# Side-chain substitutions in a nanobody against a PilT domain-containing protein

The target was a PilT domain-containing protein from Desulfonatronospira: MKDKTFLDTNIFVYAIDSSGREKAKSQKARKVINEYVANMNGVISTQVMQEFFVVATCKITKKLSVDQALEYMRCISVLEIVYPDENMVFAAARKVKKYQMSFWDAMIIQSAQVSGCYFLLSEDLQHGSEVGGVKIINPFA

The starting nanobody, numbered sequentially along its chain, was: EVQLVESGGGLVQAGESLRLSCAASGSTSNIYNWGWYRQPPGKQREGVAAIFSDGKILYAESVKGRFAISKANAKNTVYLQMNSLRPEDTAVYYCKVFQNDVIYWGQGTQVTVSS

The two are predicted to dock like this:
Amino acid sequence: MKDKTFLDTNIFVYAIDSSGREKAKSQKARKVINEYVANMNGVISTQVMQEFFVVATCKITKKLSVDQALEYMRCISVLEIVYPDENMVFAAARKVKKYQMSFWDAMIIQSAQVSGCYFLLSEDLQHGSEVGGVKIINPFA
Amino acid sequence: EVQLVESGGGLVQAGESLRLSCAASGSTSNIYNWGWYRQPPGKQREGVAAIFSDGKILYAESVKGRFAISKANAKNTVYLQMNSLRPEDTAVYYCKVFQNDVIYWGQGTQVTVSS
């Protein structure tokens, strides 16, 4: 994919999961991430980084150490990073009301919007839906 | 702490070339990667090229085959050779350095490509 694309947290969690539980998704996630990194058209936010760190070090079956999580985050540091501000929080809250989605999902979508992404890759958001000009794609569907 | 200075921007005609430089000063140990990013008029900043400490190089699809990133370790300088320039390459170009888990940005240098 050559269009500017926001990558949701679950993509990265699959990429580093070495438990073997979701081997096909893990392979797909790594391929997708490598493509966006190689073409420099991937976007994340500090929220994605925060969520990744917590899930990778605390919640998955085969947890990363802090140093392993840092090393992975260094590897993807070339991605564009969105820094949410208070205006984005208010805009996300309005999306919760309008679209009846979780606040955290609304923040992800808001980050994709303000960074000018055409696509948002996520397993957890509804594949094929469009919010504010951002088309949501589940790369595992 | 690292200080970054970009240079080499300017006004050129389509099809011409420019070479950008980003010189790093101060403490330059443990640089993980160097990057060039650009902000076209009225648009968001976008990635252009990056080079990692291990020599891995990445390019945005729109510049592959036309732009080349390189570094001179002895000078703590990264370059962006921009060939076959197009009007859509017009932007402020920024150098980015990721060092010791801290991101540093340069002030930017203007590149304008007229048809």

All structures were modelled, and all effects on binding were predicted from them rather than measured.

Mutant 1. For binding to the target, L58M was predicted to be detrimental. It exchanged a branched side chain in CDR2 for a longer, more flexible one. Neither nanobody could be placed reliably on the target, so contacts could not explain the result. The starting design remained the template, the best design so far.

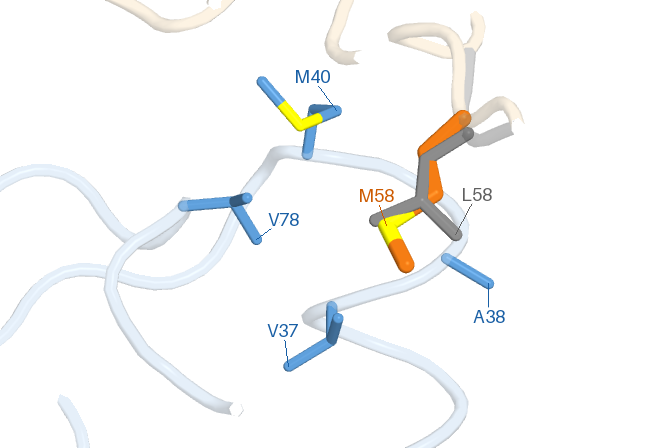
L58M with target Val37, Ala38, Met40 and Val78, showing the old side chain in gray, the new one in orange and target residues in blue. These views use one predicted model apiece and draw its polar contacts as dashes; the text goes by what most predictions agree on, which may be fewer bonds.

Mutant 2. The computed effect of F98P+I103F was a decrease in binding. CDR3 lost one aromatic ring, gained another and acquired a proline, which restricts the backbone. The binding mode was still uncertain, leaving the cause unclear, and the pair was discarded.

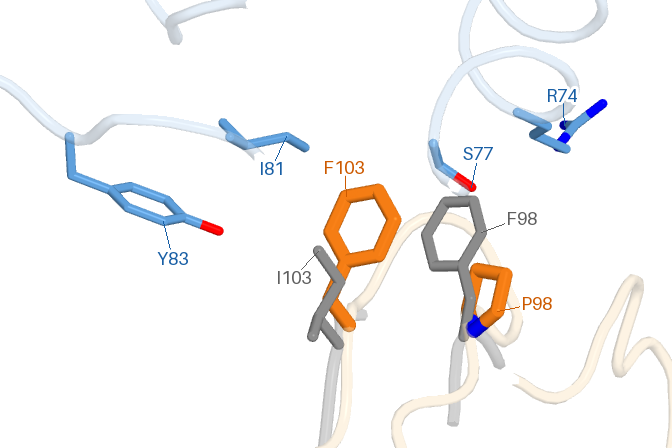
F98P+I103F with target Arg74, Ser77, Ile81 and Tyr83.

Mutant 3. The D101W variant was predicted to bind less tightly than the template. A small, acidic CDR3 side chain became a bulky indole. With no dependable pose before or after, the decline could not be traced to a contact, and Asp101 stayed.

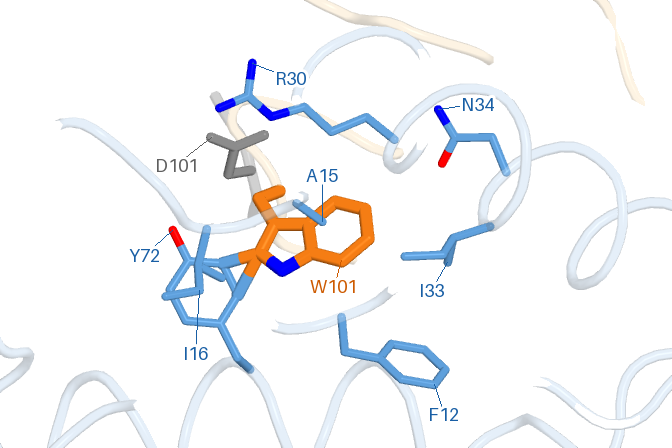
D101W, with the old binder laid onto the new pose, and target Phe12, Ile16, Arg30, Ile33 and Tyr72.

Mutant 4. N33Y was highly beneficial for predicted binding. The previously unsettled nanobody now adopted a well-defined pose, in which Tyr33 of CDR1 lay against target Ser77 and Val78 and hydrogen bonded to both backbones and to the Ser77 side chain. Tyrosine probably suited this spot because its ring could cover nonpolar surface while its hydroxyl reached polar groups. This mutant became the template.

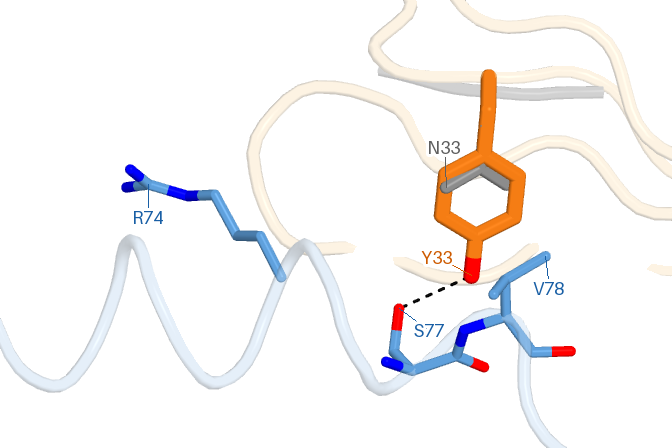
N33Y with target Arg74, Ser77 and Val78.

Mutant 5. Y33F+K96R+F98T brought a large decrease in computed binding. In the template, binder Tyr33 and Lys96 both hydrogen bonded to target Ser77, while binder Phe98 rested against target Arg74. The mutant removed the tyrosine hydroxyl, enlarged the cationic group and shortened residue 98, and its pose became uncertain. Disrupted bonding around Ser77 was a plausible cause, although no substitution was isolated. The template was kept.

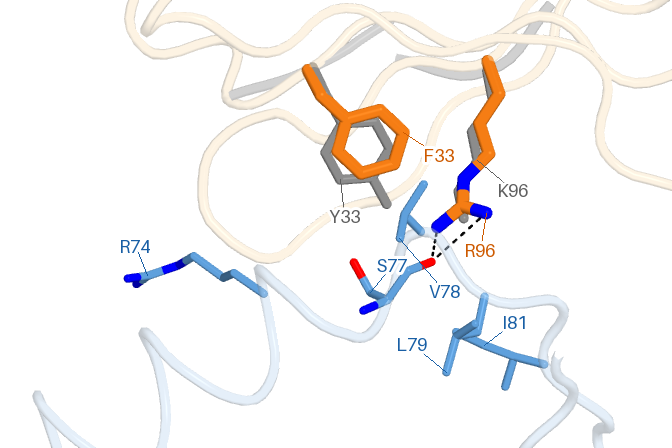
Y33F and K96R with target Arg74, Ser77, Val78 and Leu79.

Mutant 6. The Y33N+L58W+Y59K variant was expected to bind far less tightly than the template. Reverting residue 33 removed the tyrosine that engaged target Ser77 and Val78. Tryptophan added bulk where binder Leu58 had fitted against target Val37, Met40 and Val78, whereas binder Tyr59 had only grazed target Ala38, Asn39 and Met40. No reliable pose remained. The reversion alone might have accounted for that, and nothing was carried forward.

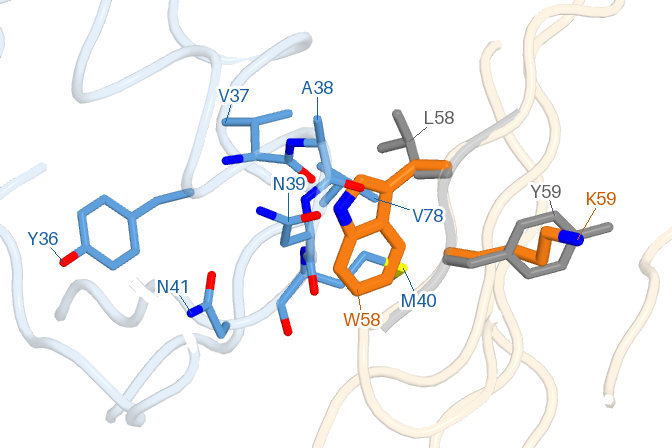
L58W and Y59K, laid onto the earlier design's pose, with target Val37, Ala38, Asn39, Met40 and Val78.

Mutant 7. For modelled binding, Y33F+A50T was strongly detrimental. Phenylalanine kept the ring of binder Tyr33 but could not make its side-chain hydrogen bonds to target Ser77 and Val78. Threonine put a branched, polar group where the methyl of binder Ala50 had touched target Met40. Either change could have caused the accompanying loss of a defined pose, and both were dropped.

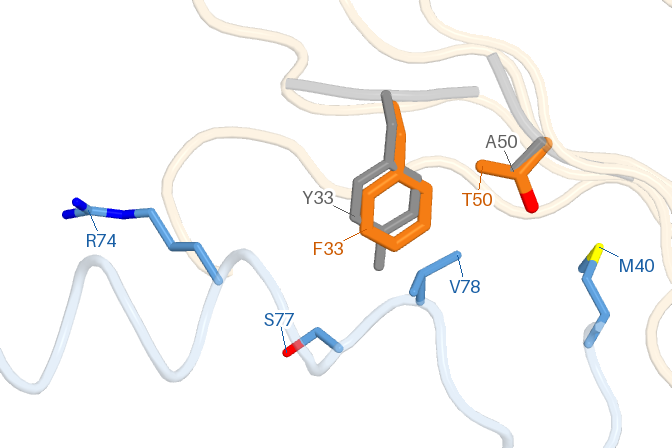
Y33F+A50T with target Met40, Arg74, Ser77 and Val78.

Mutant 8. Predicted binding fell sharply with L58W+Y59F+K96T. The pose became unreliable even though binder Tyr33 was intact. Tryptophan may have crowded the target's hydrophobic patch of Val37, Met40 and Val78, and threonine may have been too short to replace the bond from binder Lys96 to the target Ser77 backbone. Binder Tyr59 had little contact to lose. The template stood.

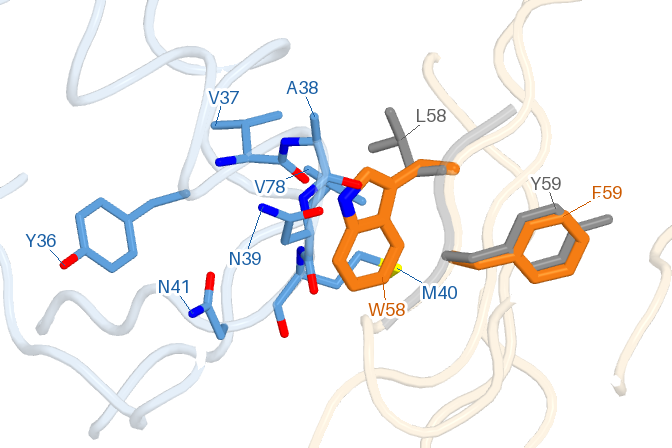
L58W and Y59F, laid onto the earlier design's pose, with target Val37, Ala38, Asn39, Met40 and Val78.

Mutant 9. The complex with the A50V+Y59R variant was predicted to be less tight than that of the template. Binder Val50 kept alanine's contact with target Met40 and also reached Val78, while binder Arg59, like the tyrosine before it, only brushed the surface. Elsewhere, the binder's framework Arg45 lost its salt bridge and packing with target Glu80 and its backbone hydrogen bond to target Lys4. These losses apparently outweighed the added packing, and the pair was rejected.

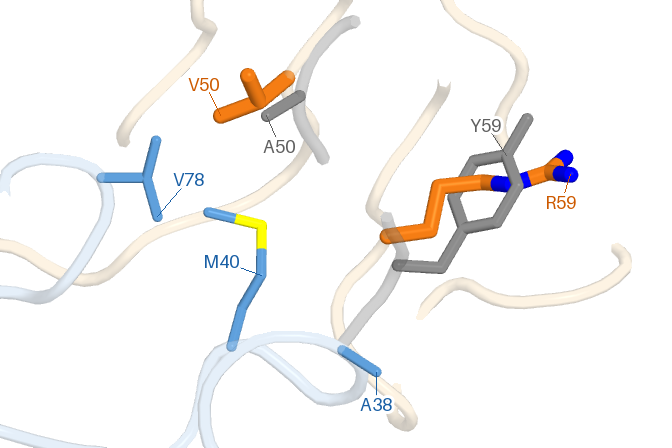
A50V+Y59R with target Ala38, Met40 and Val78.

Mutant 10. K96N alone was severely detrimental to computed binding. Lys96 in CDR3 had hydrogen bonded to the backbone of target Ser77, and without it the nanobody had no settled pose. Asparagine can also donate hydrogen bonds but is shorter and uncharged, suggesting that lysine's reach, its charge or both mattered. Lys96 was retained.

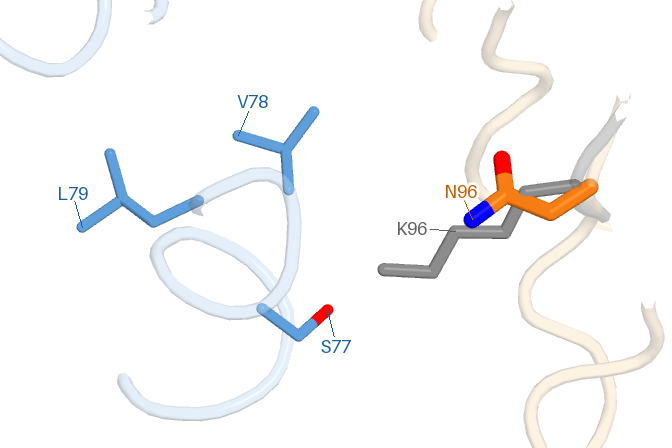
K96N, laid onto the earlier design's pose, with target Ser77, Val78 and Leu79.

Mutant 11. The predicted change for F52Y+L58D+D101A was a large decrease in binding. Binder Phe52 had touched target Val78 and merely gained a hydroxyl. L58D, however, introduced a charge at a position facing hydrophobic target residues, and D101A removed the carboxylate that formed a salt bridge with target Arg74. Those two were the likelier reasons why the pose became uncertain, but their effects could not be separated. The template was unchanged.

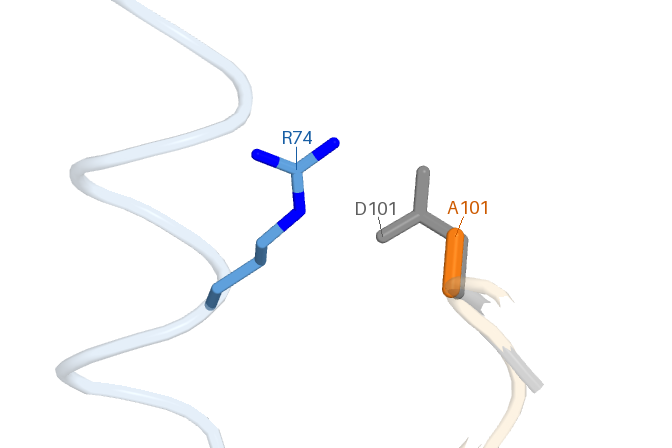
D101A, laid onto the earlier design's pose, with target Arg74.

Mutant 12. The Y32H+Y33M+L58Y variant was modelled as binding much less tightly than the template. It lost both CDR1 tyrosines: Tyr32, which had leaned on target Arg74, and Tyr33, whose hydrogen bonds methionine could not reproduce. A larger ring also replaced binder Leu58 at the patch around target Met40. Any of these might have unsettled the complex, which had no trustworthy pose, and none was kept.

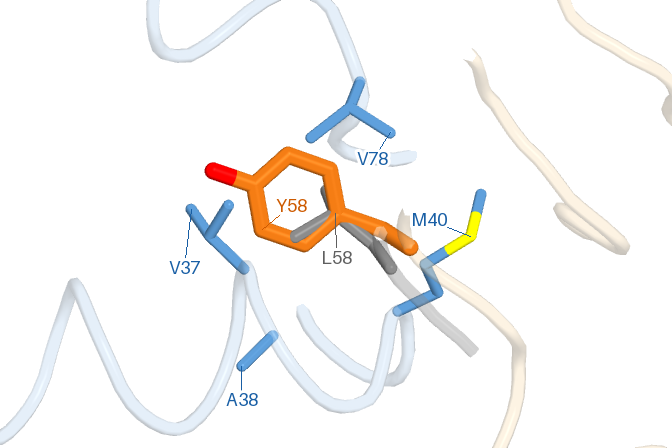
L58Y with target Val37, Ala38, Met40 and Val78.

Mutant 13. For predicted binding, Y33W+S53K+D54T was about neutral. Binder Trp33 preserved the packing against target Ser77 and Val78 and the hydrogen bond to the Ser77 side chain, but its backbone partner became target Arg74. Binder Lys96 lost its bond to Ser77, and CDR2 residues 53 and 54 made no lasting contact before or after. Another aromatic hydrogen-bond donor thus seemed tolerable at position 33, but with no clear gain the template stayed.

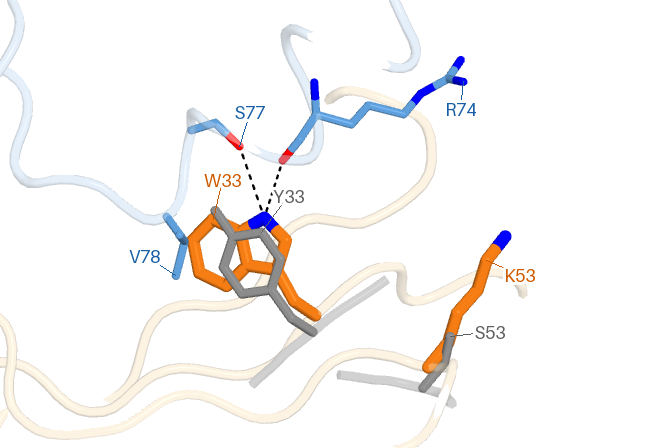
Y33W and S53K with target Arg74, Ser77 and Val78.

Mutant 14. D54T+F98N produced an increase in computed binding. The contacts did not explain it. Binder residue 54 still had no steady partner, and binder Asn98 only skimmed target Arg74 and Ser77, where phenylalanine had packed against Arg74. Binder Tyr33 even lost its bond to the target Val78 backbone. Neither substitution could be credited alone, and both entered the new template.

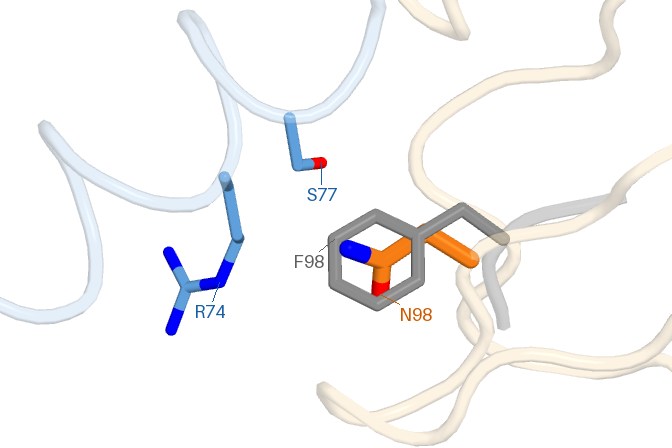
F98N with target Arg74 and Ser77.

Mutant 15. The Y33N variant was predicted to bind less tightly than the new template. Binder Asn33 hydrogen bonded to the target Arg74 backbone but gave up tyrosine's contacts with Ser77 and Val78. Binder Ala50 gained contact with target Val78 as binder Leu58 lost it, and the salt bridge from binder Arg45 to target Glu80 broke. A small donor seemed unable to seat the nanobody as well as an aromatic one, and Tyr33 was kept.

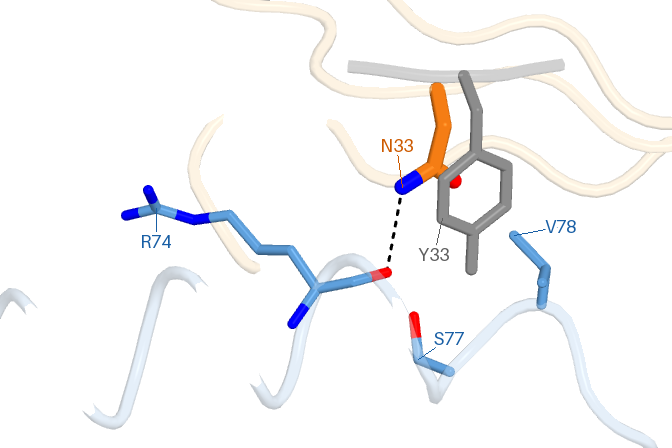
Y33N with target Arg74, Ser77 and Val78.

Mutant 16. F52Y+I57L+N98L was beneficial for modelled binding. Whereas binder Phe52 had touched target Val78, Tyr52 lay against target Cys75 and hydrogen bonded to its backbone. Binder Leu98 restored packing against target Arg74, whose long side chain offers a nonpolar stretch, while residue 57 remained without a stable contact. In CDR1, Tyr32 gained a hydrogen bond and packing with target Glu71, and Tyr33 packed against Ser77 again. Fuller coverage of this target helix probably explained the gain, and all three substitutions joined the template.

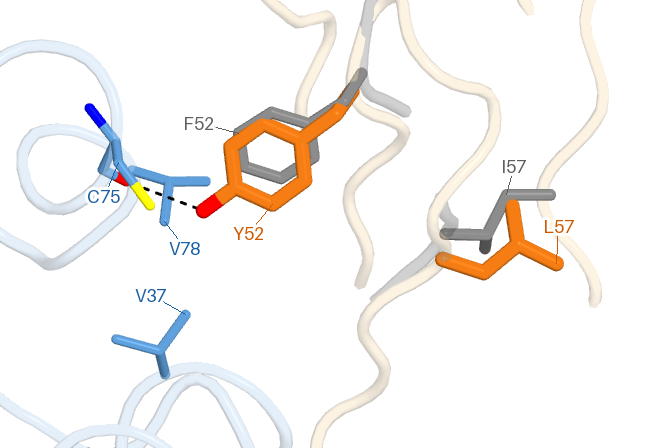
F52Y and I57L with target Val37, Cys75 and Val78.

Mutant 17. Predicted binding decreased with Y32H+L58I. Binder His32 still touched target Arg74 and added a hydrogen bond to it, but lost tyrosine's bond to Glu71 and its packing against Glu71 and Cys75. Binder Ile58 met the same target residues as leucine: Val37, Ala38, Met40 and Val78. The shorter side chain at position 32 was therefore the likelier cause, though it was not tested alone. The template was retained.

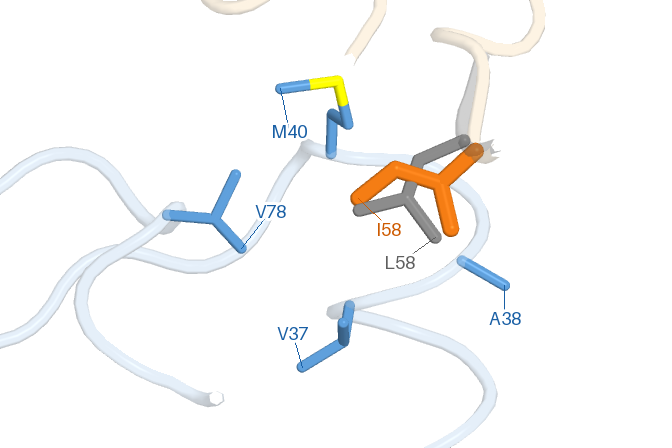
L58I with target Val37, Ala38, Met40 and Val78.

The best design overall was mutant 16, which carried N33Y+F52Y+D54T+I57L+F98L and was predicted to bind far better than the starting nanobody, in a well-defined pose: EVQLVESGGGLVQAGESLRLSCAASGSTSNIYYWGWYRQPPGKQREGVAAIYSTGKLLYAESVKGRFAISKANAKNTVYLQMNSLRPEDTAVYYCKVLQNDVIYWGQGTQVTVSS

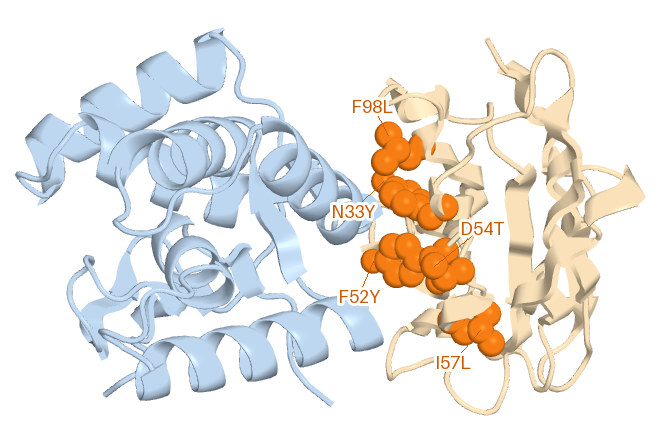
The whole final complex, with the target in pale blue, the binder in pale orange and the side chains that differ from the start as orange spheres.

Against this target, the predictions favored a binder that combined packing and hydrogen bonding along the helix from Glu71 to Val78. The clearest evidence, from single substitutions, supported binder Tyr33 and Lys96, both directed at target Ser77. Position 33 appeared to need an aromatic hydrogen-bond donor, and position 96 did best with lysine. Combined substitutions gave more tentative support to tyrosines at binder positions 32 and 52, facing target Glu71 and Cys75, and to leucine at 98 and an acid at 101, both facing target Arg74.

At the target's hydrophobic patch of Val37, Met40 and Val78, the favored design kept a small alanine at binder position 50 and a medium-sized leucine at 58. Its framework also took part, with Tyr37 against target Met40 and Val78, Gln44 against Val114 and Ser115, Arg45 paired with Glu80, and Lys64 bonded to Asn39. The predictions argued against shortening binder residues 33 or 96 and, less directly, against removing the donor at 33, putting bulk or charge at 58, or gaining local packing at the expense of the Arg45 salt bridge.